The surface of bacterial peptide deformylase poses a mixed chemical problem. Glycine-containing loops offer backbone groups for hydrogen bonding, while hydrophobic side chains lie among acidic and basic ones. A binder has to cover nonpolar surface without stranding the polar groups beside it. Nothing here has been assayed: the structures and all effects on binding are a model's predictions.

Target sequence: MAVRPIVLYGDPVLREKAKPVEKIDQAVKNLVADMTATLKNAKGLGLAAPQVGEPVRIFILDLSAVDLTESVRVFINPEIMETSGEVVLEEGCLSFPGIYQKINRPERVKMKATGLDGKSFTVYAGGMLARAMLHEFDHLEGKLFIDYFSPVSRALLKGKLKRLAAAL

Starting minibinder, 69 residues: SMYMEELDEEDEALLYEASRTFKKAQKDKGATEKDVQKEVKKLFKKAKTPSVKRRIRDMAFYYQKNPDQ

The binder begins with an N-terminal loop, followed by three helices. At the start, its S1 hydrogen-bonds to target G92, and K23 in helix 1 to target T69. Helix 3 supplies most of the contacts, spanning the target's D67–T69 loop and the strand bearing Y124. A script picks the substitutions, and each mutant is built on and compared with the working design, the best so far.

## Mutant 1: position 3

The predicted binding call for Y to Q at position 3 is essentially no change. In the N-terminal loop, tyrosine only grazes target L45, and glutamine grazes L45 and M128. Neither is well engaged, which may explain the indifference. The starting sequence remains the working design.

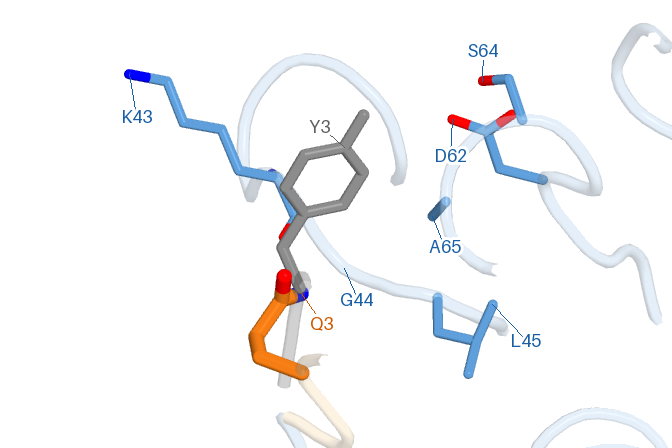
Y to Q at position 3 near target K43, G44, L45 and D62, with the old side chain gray, the new one orange and target residues blue. Throughout, dashed lines are the polar contacts of just the one model drawn; the description keeps to bonds found in a majority of the models.

## Mutant 2: position 58

D to N at position 58 is predicted to hurt binding and is not kept. This helix 3 residue loses its charge but keeps its shape, brushing target G126, G127 and M128 either way. Binder N66 even gains contact with target V123, so the contacts do not explain the loss.

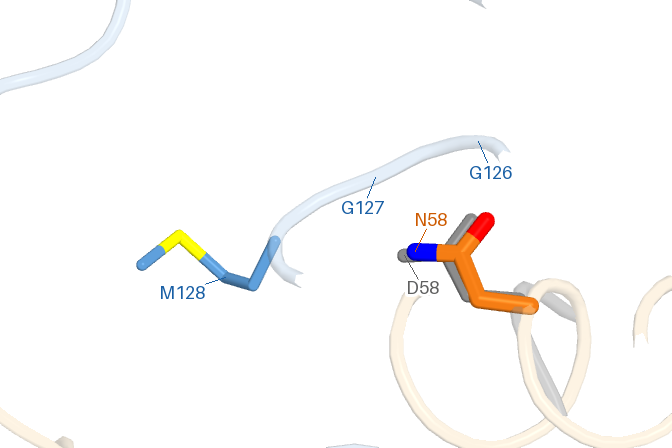
D to N at position 58, with target G126, G127 and M128.

## Mutant 3: positions 55, 58 and 65

With R to Y at position 55, D to E at 58 and K to Q at 65, modelled binding is far worse, and the mutant is discarded. Previously, R55 forms a salt bridge with target D67 and K65 lies against target Y124. Tyrosine cannot replace that charge pairing, but the mutant has no reliable placement on the target, and blame cannot be divided among these helix 3 changes.

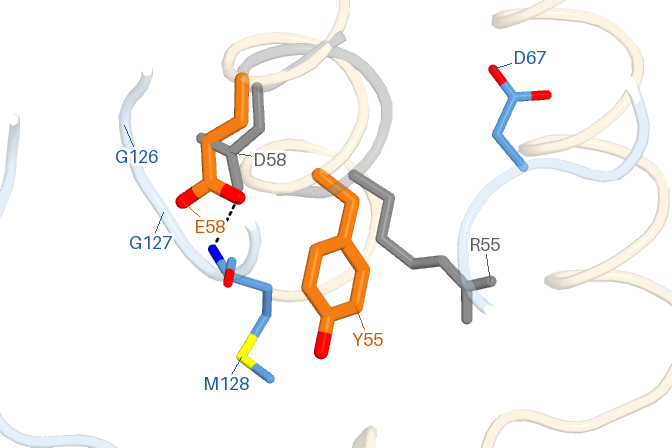
D to E at position 58 and R to Y at 55, with target D67, G126, G127 and M128.

## Mutant 4: positions 4, 23 and 63

For M to F at position 4, K to E at 23 and Y to K at 63, the computed call is about even. Position 4 moves from target V66 to K43, G44, L45 and D62, while E23 gives up the hydrogen bond to target T69. K63 trades tyrosine's contacts with target L68 and T69 for a salt bridge to D67, and binder R55 loses its own bridge there. Gains and losses may cancel. The working design stands.

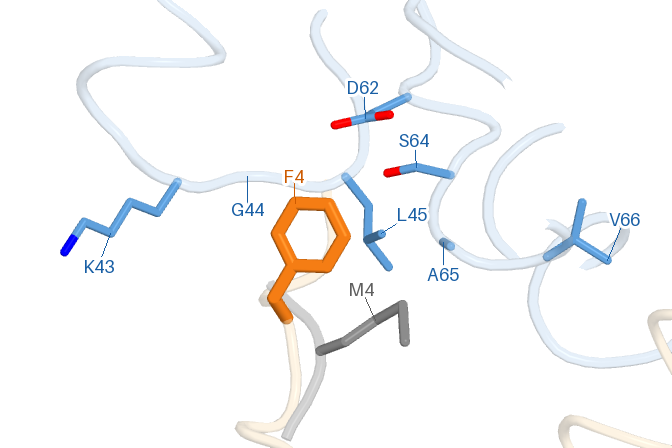
M to F at position 4, with target K43, G44, L45, D62 and V66.

## Mutant 5: positions 2, 36 and 44

Together, M to G at position 2, V to I at 36 and F to L at 44 are predicted to help binding. Where methionine only skims target L45 and G92, glycine makes backbone hydrogen bonds with both. Binder S1 now pairs with the backbone of target G46, and L7 and E12 reach target L68, although R55 loses its salt bridge.

Glycine's small size and flexibility plausibly let the terminus lie against the target backbone. Positions 36 and 44 in helix 2 make no lasting target contact, but could act through the fold, so credit stays shared. All three substitutions enter the working design.

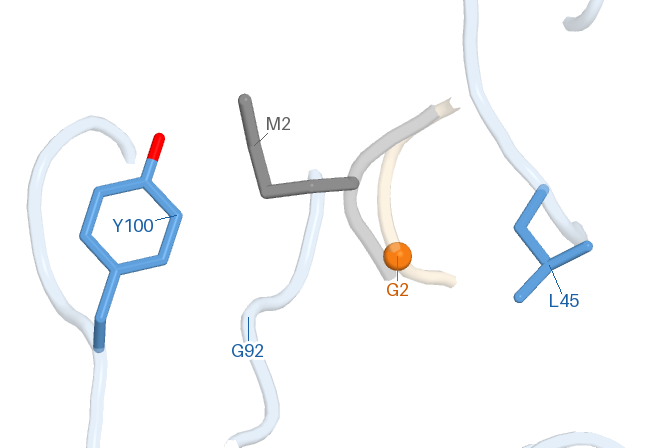
M to G at position 2, with target L45, G92 and Y100.

## Mutant 6: position 62

The Y to R mutant at position 62 is expected to bind far worse and is dropped. Tyrosine on helix 3 rests against target V66 and L129. Arginine turns to target D67 and E70 and forms salt bridges, while binder L7 and E12 lose target L68. Exposed charge pairs apparently cannot repay the loss of a ring covering hydrophobic surface.

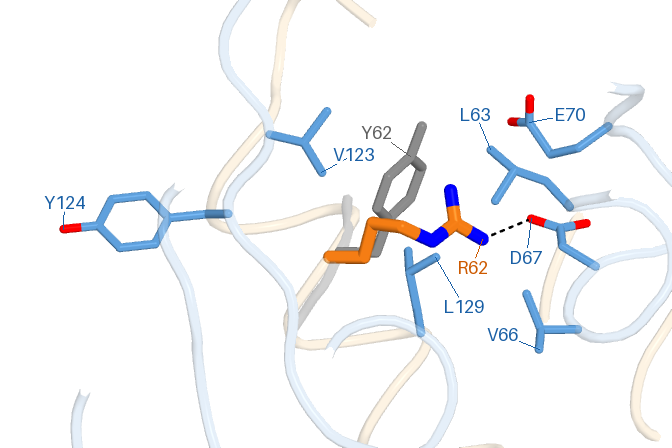
Y to R at position 62, with target V66, D67, E70 and L129.

## Mutant 7: positions 1, 4 and 7

The predicted call for S to A at position 1, M to F at 4 and L to K at 7 is a loss. A1 keeps the backbone bonds to target G46 and E136 but loses contact with H135. F4 abandons methionine's backbone bond to target K43 and its packing on G44, L45 and D62. K7 leaves target L68, as do binder E12 and Y16. The loop seems less well seated, though no substitution is isolated. None is retained.

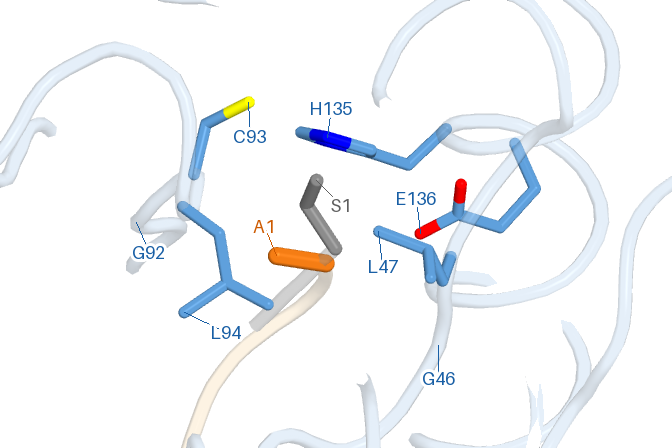
S to A at position 1, with target G46, G92, H135 and E136.

## Mutant 8: positions 3, 4 and 44

Y to E at position 3, M to D at 4 and L to A at 44 hurt modelled binding and are not kept. In the working design, Y3 lies on target Y100 and M4 on target G44, L45 and D62. Neither acidic replacement holds a contact, the binder shifts, and S1 loses target G46, H135 and E136. Carboxylates probably prefer water to these packing sites, although A44 might also loosen the fold.

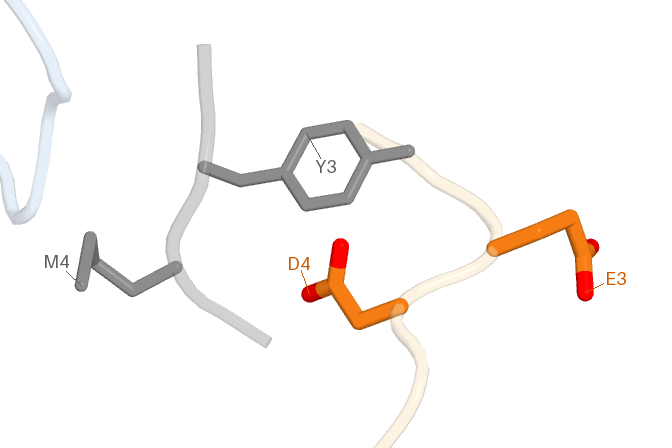
Y to E at position 3 and M to D at 4, with the old binder laid onto the new pose and no target residue close enough to draw.

## Mutant 9: position 63

With Y to R at position 63, computed binding is better. Tyrosine touches and hydrogen-bonds to target D67, whereas arginine forms salt bridges with both D67 and E70. Binder R54 also gains target M128. The same two acids attract R62 in mutant 6, but here the charge pairing likely pays because Y62 stays in place. R63 joins the working design.

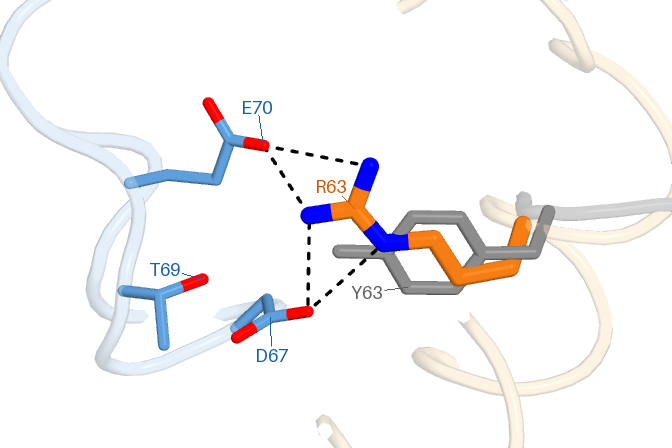
Y to R at position 63, with target D67, T69 and E70.

## Mutant 10: positions 16, 23 and 61

For Y to W at position 16, K to S at 23 and F to K at 61, the predicted call is a large loss. Beforehand, Y16 covers target L68 and T69, K23 bonds to T69, and F61 lies across target R108 and Y124–G126. Afterward, the model cannot place the binder with confidence. Replacing a packed ring with a positive charge beside R108 is a plausible cause, but helix 1 changes too. The mutant is set aside.

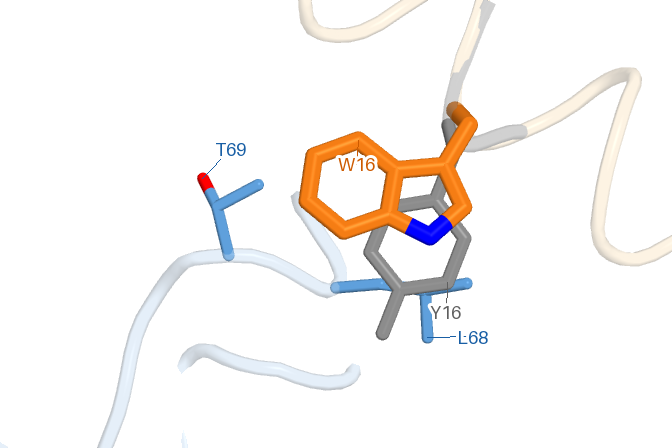
Y to W at position 16, laid onto the earlier design's pose, with target L68 and T69.

## Mutant 11: positions 15, 63 and 65

L to A at position 15, R to L at 63 and K to E at 65 are predicted to hurt binding severely. Alanine no longer reaches target L68, and binder L7 and E12 lose it too. L63 forfeits the salt bridges to target D67 and E70, while E65 still touches target Y124. The combined loss of hydrophobic cover and charge pairing probably accounts for the result. Nothing carries forward.

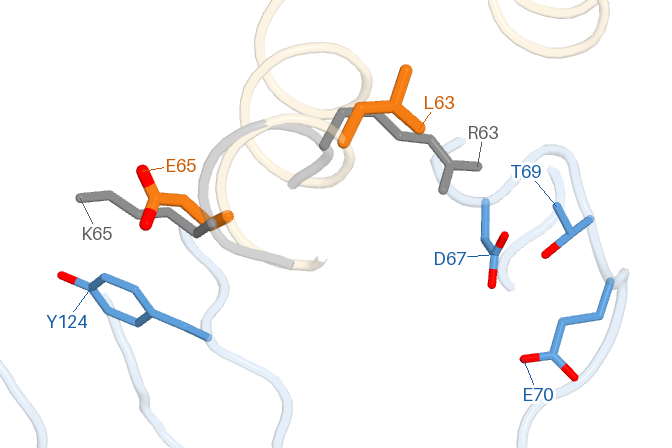
R to L at position 63 and K to E at 65, with target D67, E70 and Y124.

## Mutant 12: positions 12, 57 and 58

The mutant with E to K at position 12, R to E at 57 and D to A at 58 has better predicted binding. Position 12 stays on target L68, and position 57 stays clear of the target. Alanine exchanges aspartate's hydrogen bond to the target M128 backbone for packing on V66. Binder E6 gains a salt bridge to target K43 and R55 settles on M128, though L7 leaves L68.

A small nonpolar residue may suit position 58 better than aspartate or asparagine, and K12 may favor the nearby acidic loop. Neither is tested alone, and the working design takes all three.

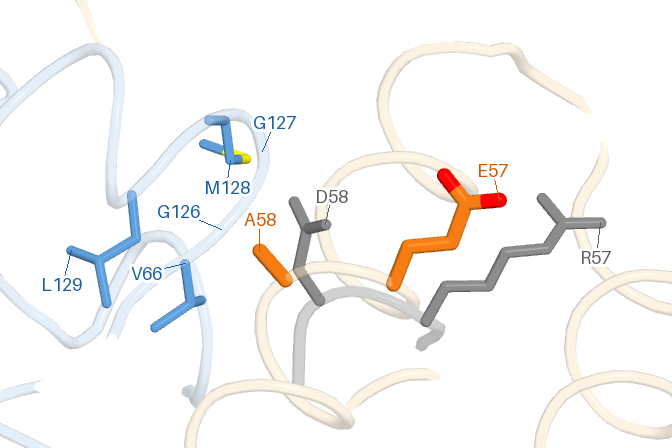
D to A at position 58 and R to E at 57, with target V66, G126, M128 and L129.

## Mutant 13: positions 54, 59 and 63

The computed call for R to T at position 54, M to I at 59 and R to Q at 63 is a large loss. T54 gives up only glancing contacts with target L89 and M128. I59 keeps target D67 but loses V66, as does binder A58. Q63 offers D67 a hydrogen bond in place of salt bridges to D67 and E70. Weaker charge pairing and poorer helix 3 packing may both contribute. The working design is unchanged.

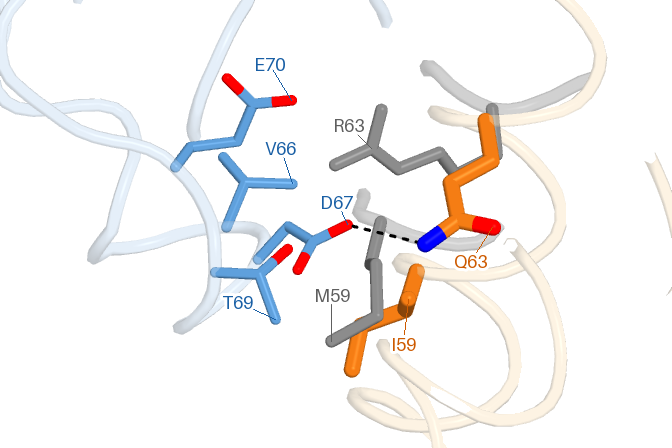
M to I at position 59 and R to Q at 63, with target V66, D67 and E70.

## Mutant 14: position 15

L to M at position 15 neither clearly helps nor hurts modelled binding. Methionine preserves this helix 1 contact with target L68 and also reaches V66. Either sizeable hydrophobic side chain seems adequate, and leucine stays.

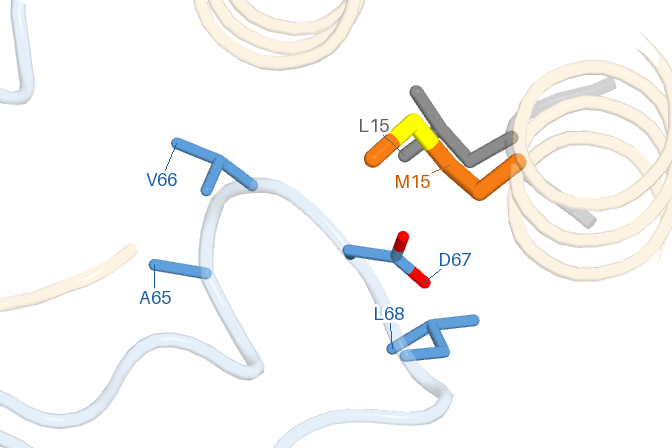
L to M at position 15, with target V66 and L68.

## Mutant 15: positions 2, 58 and 63

With G to M at position 2, A to D at 58 and R to Y at 63, expected binding is far worse. These three reversions are not kept. M2 packs widely, including on target L45, A132 and H135, but its backbone bonds shift from L45 and G92 to L45, G46 and E136, displacing binder S1. D58 leaves target V66 for G127, and Y63 hydrogen-bonds to target D67 without the salt bridges. Mutant 9 suggests that losing R63 explains part of the decline, which methionine's added contacts do not offset.

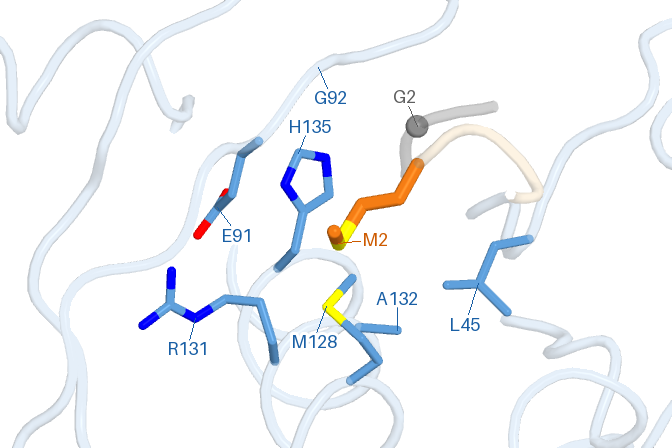
G to M at position 2, with target L45, G92, A132 and H135.

## Mutant 16: position 61

The predicted call for F to W at position 61 is a loss. Both rings cover target R108, Y124, A125 and G126, but binder A58 loses target V66. The larger ring may nudge helix 3 out of place without reaching new partners. Phenylalanine stays.

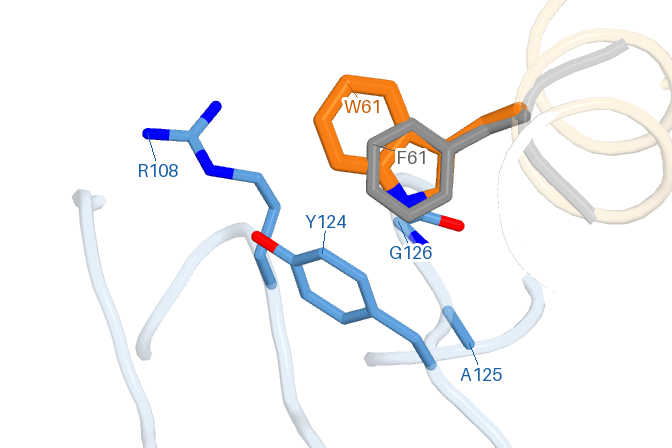
F to W at position 61, with target R108, Y124, A125 and G126.

## Mutant 17: positions 3, 6 and 23

Y to R at position 3, E to D at 6 and K to F at 23 greatly weaken predicted binding and are discarded. R3 leaves tyrosine's site on target L94 and Y100 and lies against the like-charged K43. The shorter D6 loses its salt bridge to that lysine, and F23 loses the hydrogen bond to target T69. Likely repulsion at K43 thus comes with two lost polar interactions.

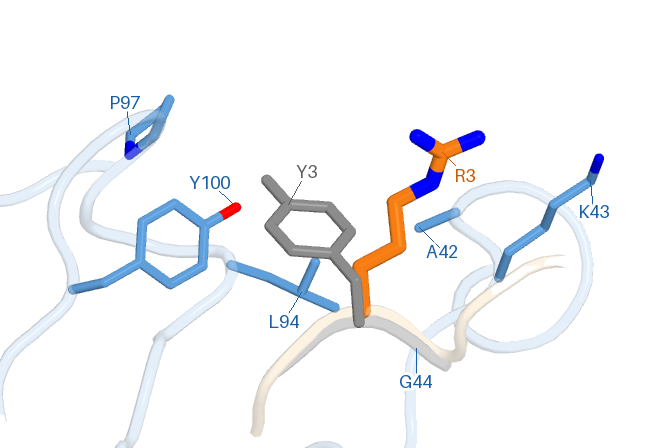
Y to R at position 3, with target K43, L94 and Y100.

## Mutant 18: positions 3, 19 and 59

With Y to W at position 3, S to L at 19 and M to W at 59, modelled binding is far worse. W3 keeps target L94 and Y100, adding C93 and a hydrogen bond to the A42 backbone. L19 replaces serine's hydrogen bonds to target D67 and T69 with packing, and W59 still touches V66 and D67. Binder M4, K12 and Y16 lose target L45, L68 and T69, respectively. Crowding and unsatisfied polar groups are possible causes. None of the three is kept.

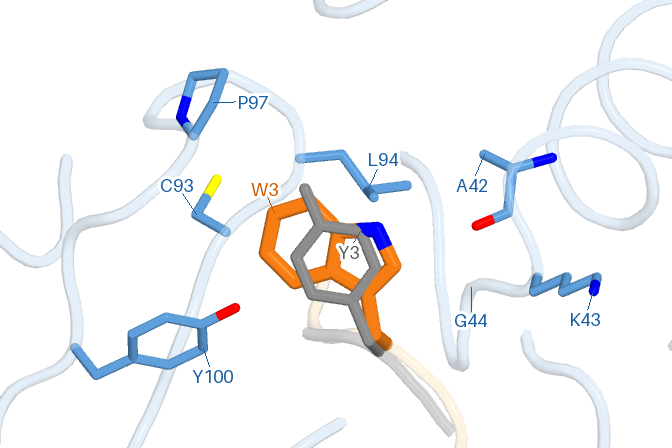
Y to W at position 3, with target A42, C93, L94 and Y100.

## The resulting design

The best design is mutant 12, which also inherits the substitutions of mutants 5 and 9. It is predicted to bind far better than the start, with a confidently modelled interface.

Final sequence: SGYMEELDEEDKALLYEASRTFKKAQKDKGATEKDIQKEVKKLLKKAKTPSVKRRIEAMAFYRQKNPDQ

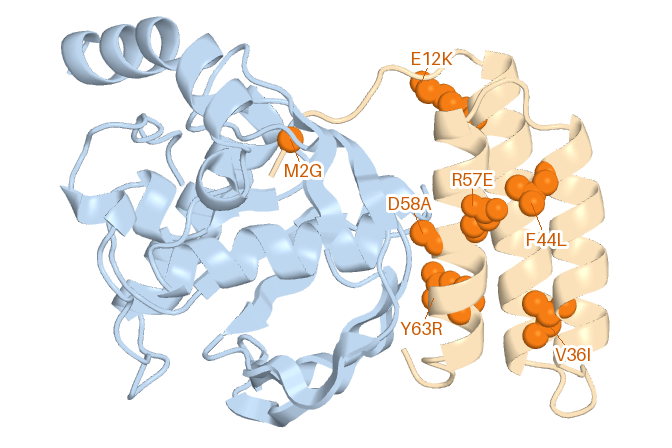
The final complex, with the target pale blue, the binder pale orange and side chains that differ from the start as orange spheres.

## What the predictions favor

At the binder's N-terminus, the predictions favor S1 and G2 making backbone bonds to target L45, G46, G92 and E136. Y3 covers target L94 and Y100, M4 lies along G44 and L45, and E6 pairs with K43. Mutants placing charges at positions 3 or 4 fare poorly in the model.

Helix 1 supplies hydrophobic cover for target L68, with leucine or methionine at position 15 alongside Y16. S19 and K23 provide hydrogen bonds to target T69. These preferences, like those in the terminal loop, rest mostly on combined substitutions.

The clearest evidence lies in helix 3, where single substitutions favor phenylalanine over tryptophan at 61, tyrosine over arginine at 62, and arginine over tyrosine at 63. The two rings cover target Y124 and L129, while R63 pairs with D67 and E70. A58 and M59 pack on target V66, though their roles are not isolated. Avoid removing the positive charge at 63, buying salt bridges at the expense of aromatic packing, or adding bulk simply to make more contacts.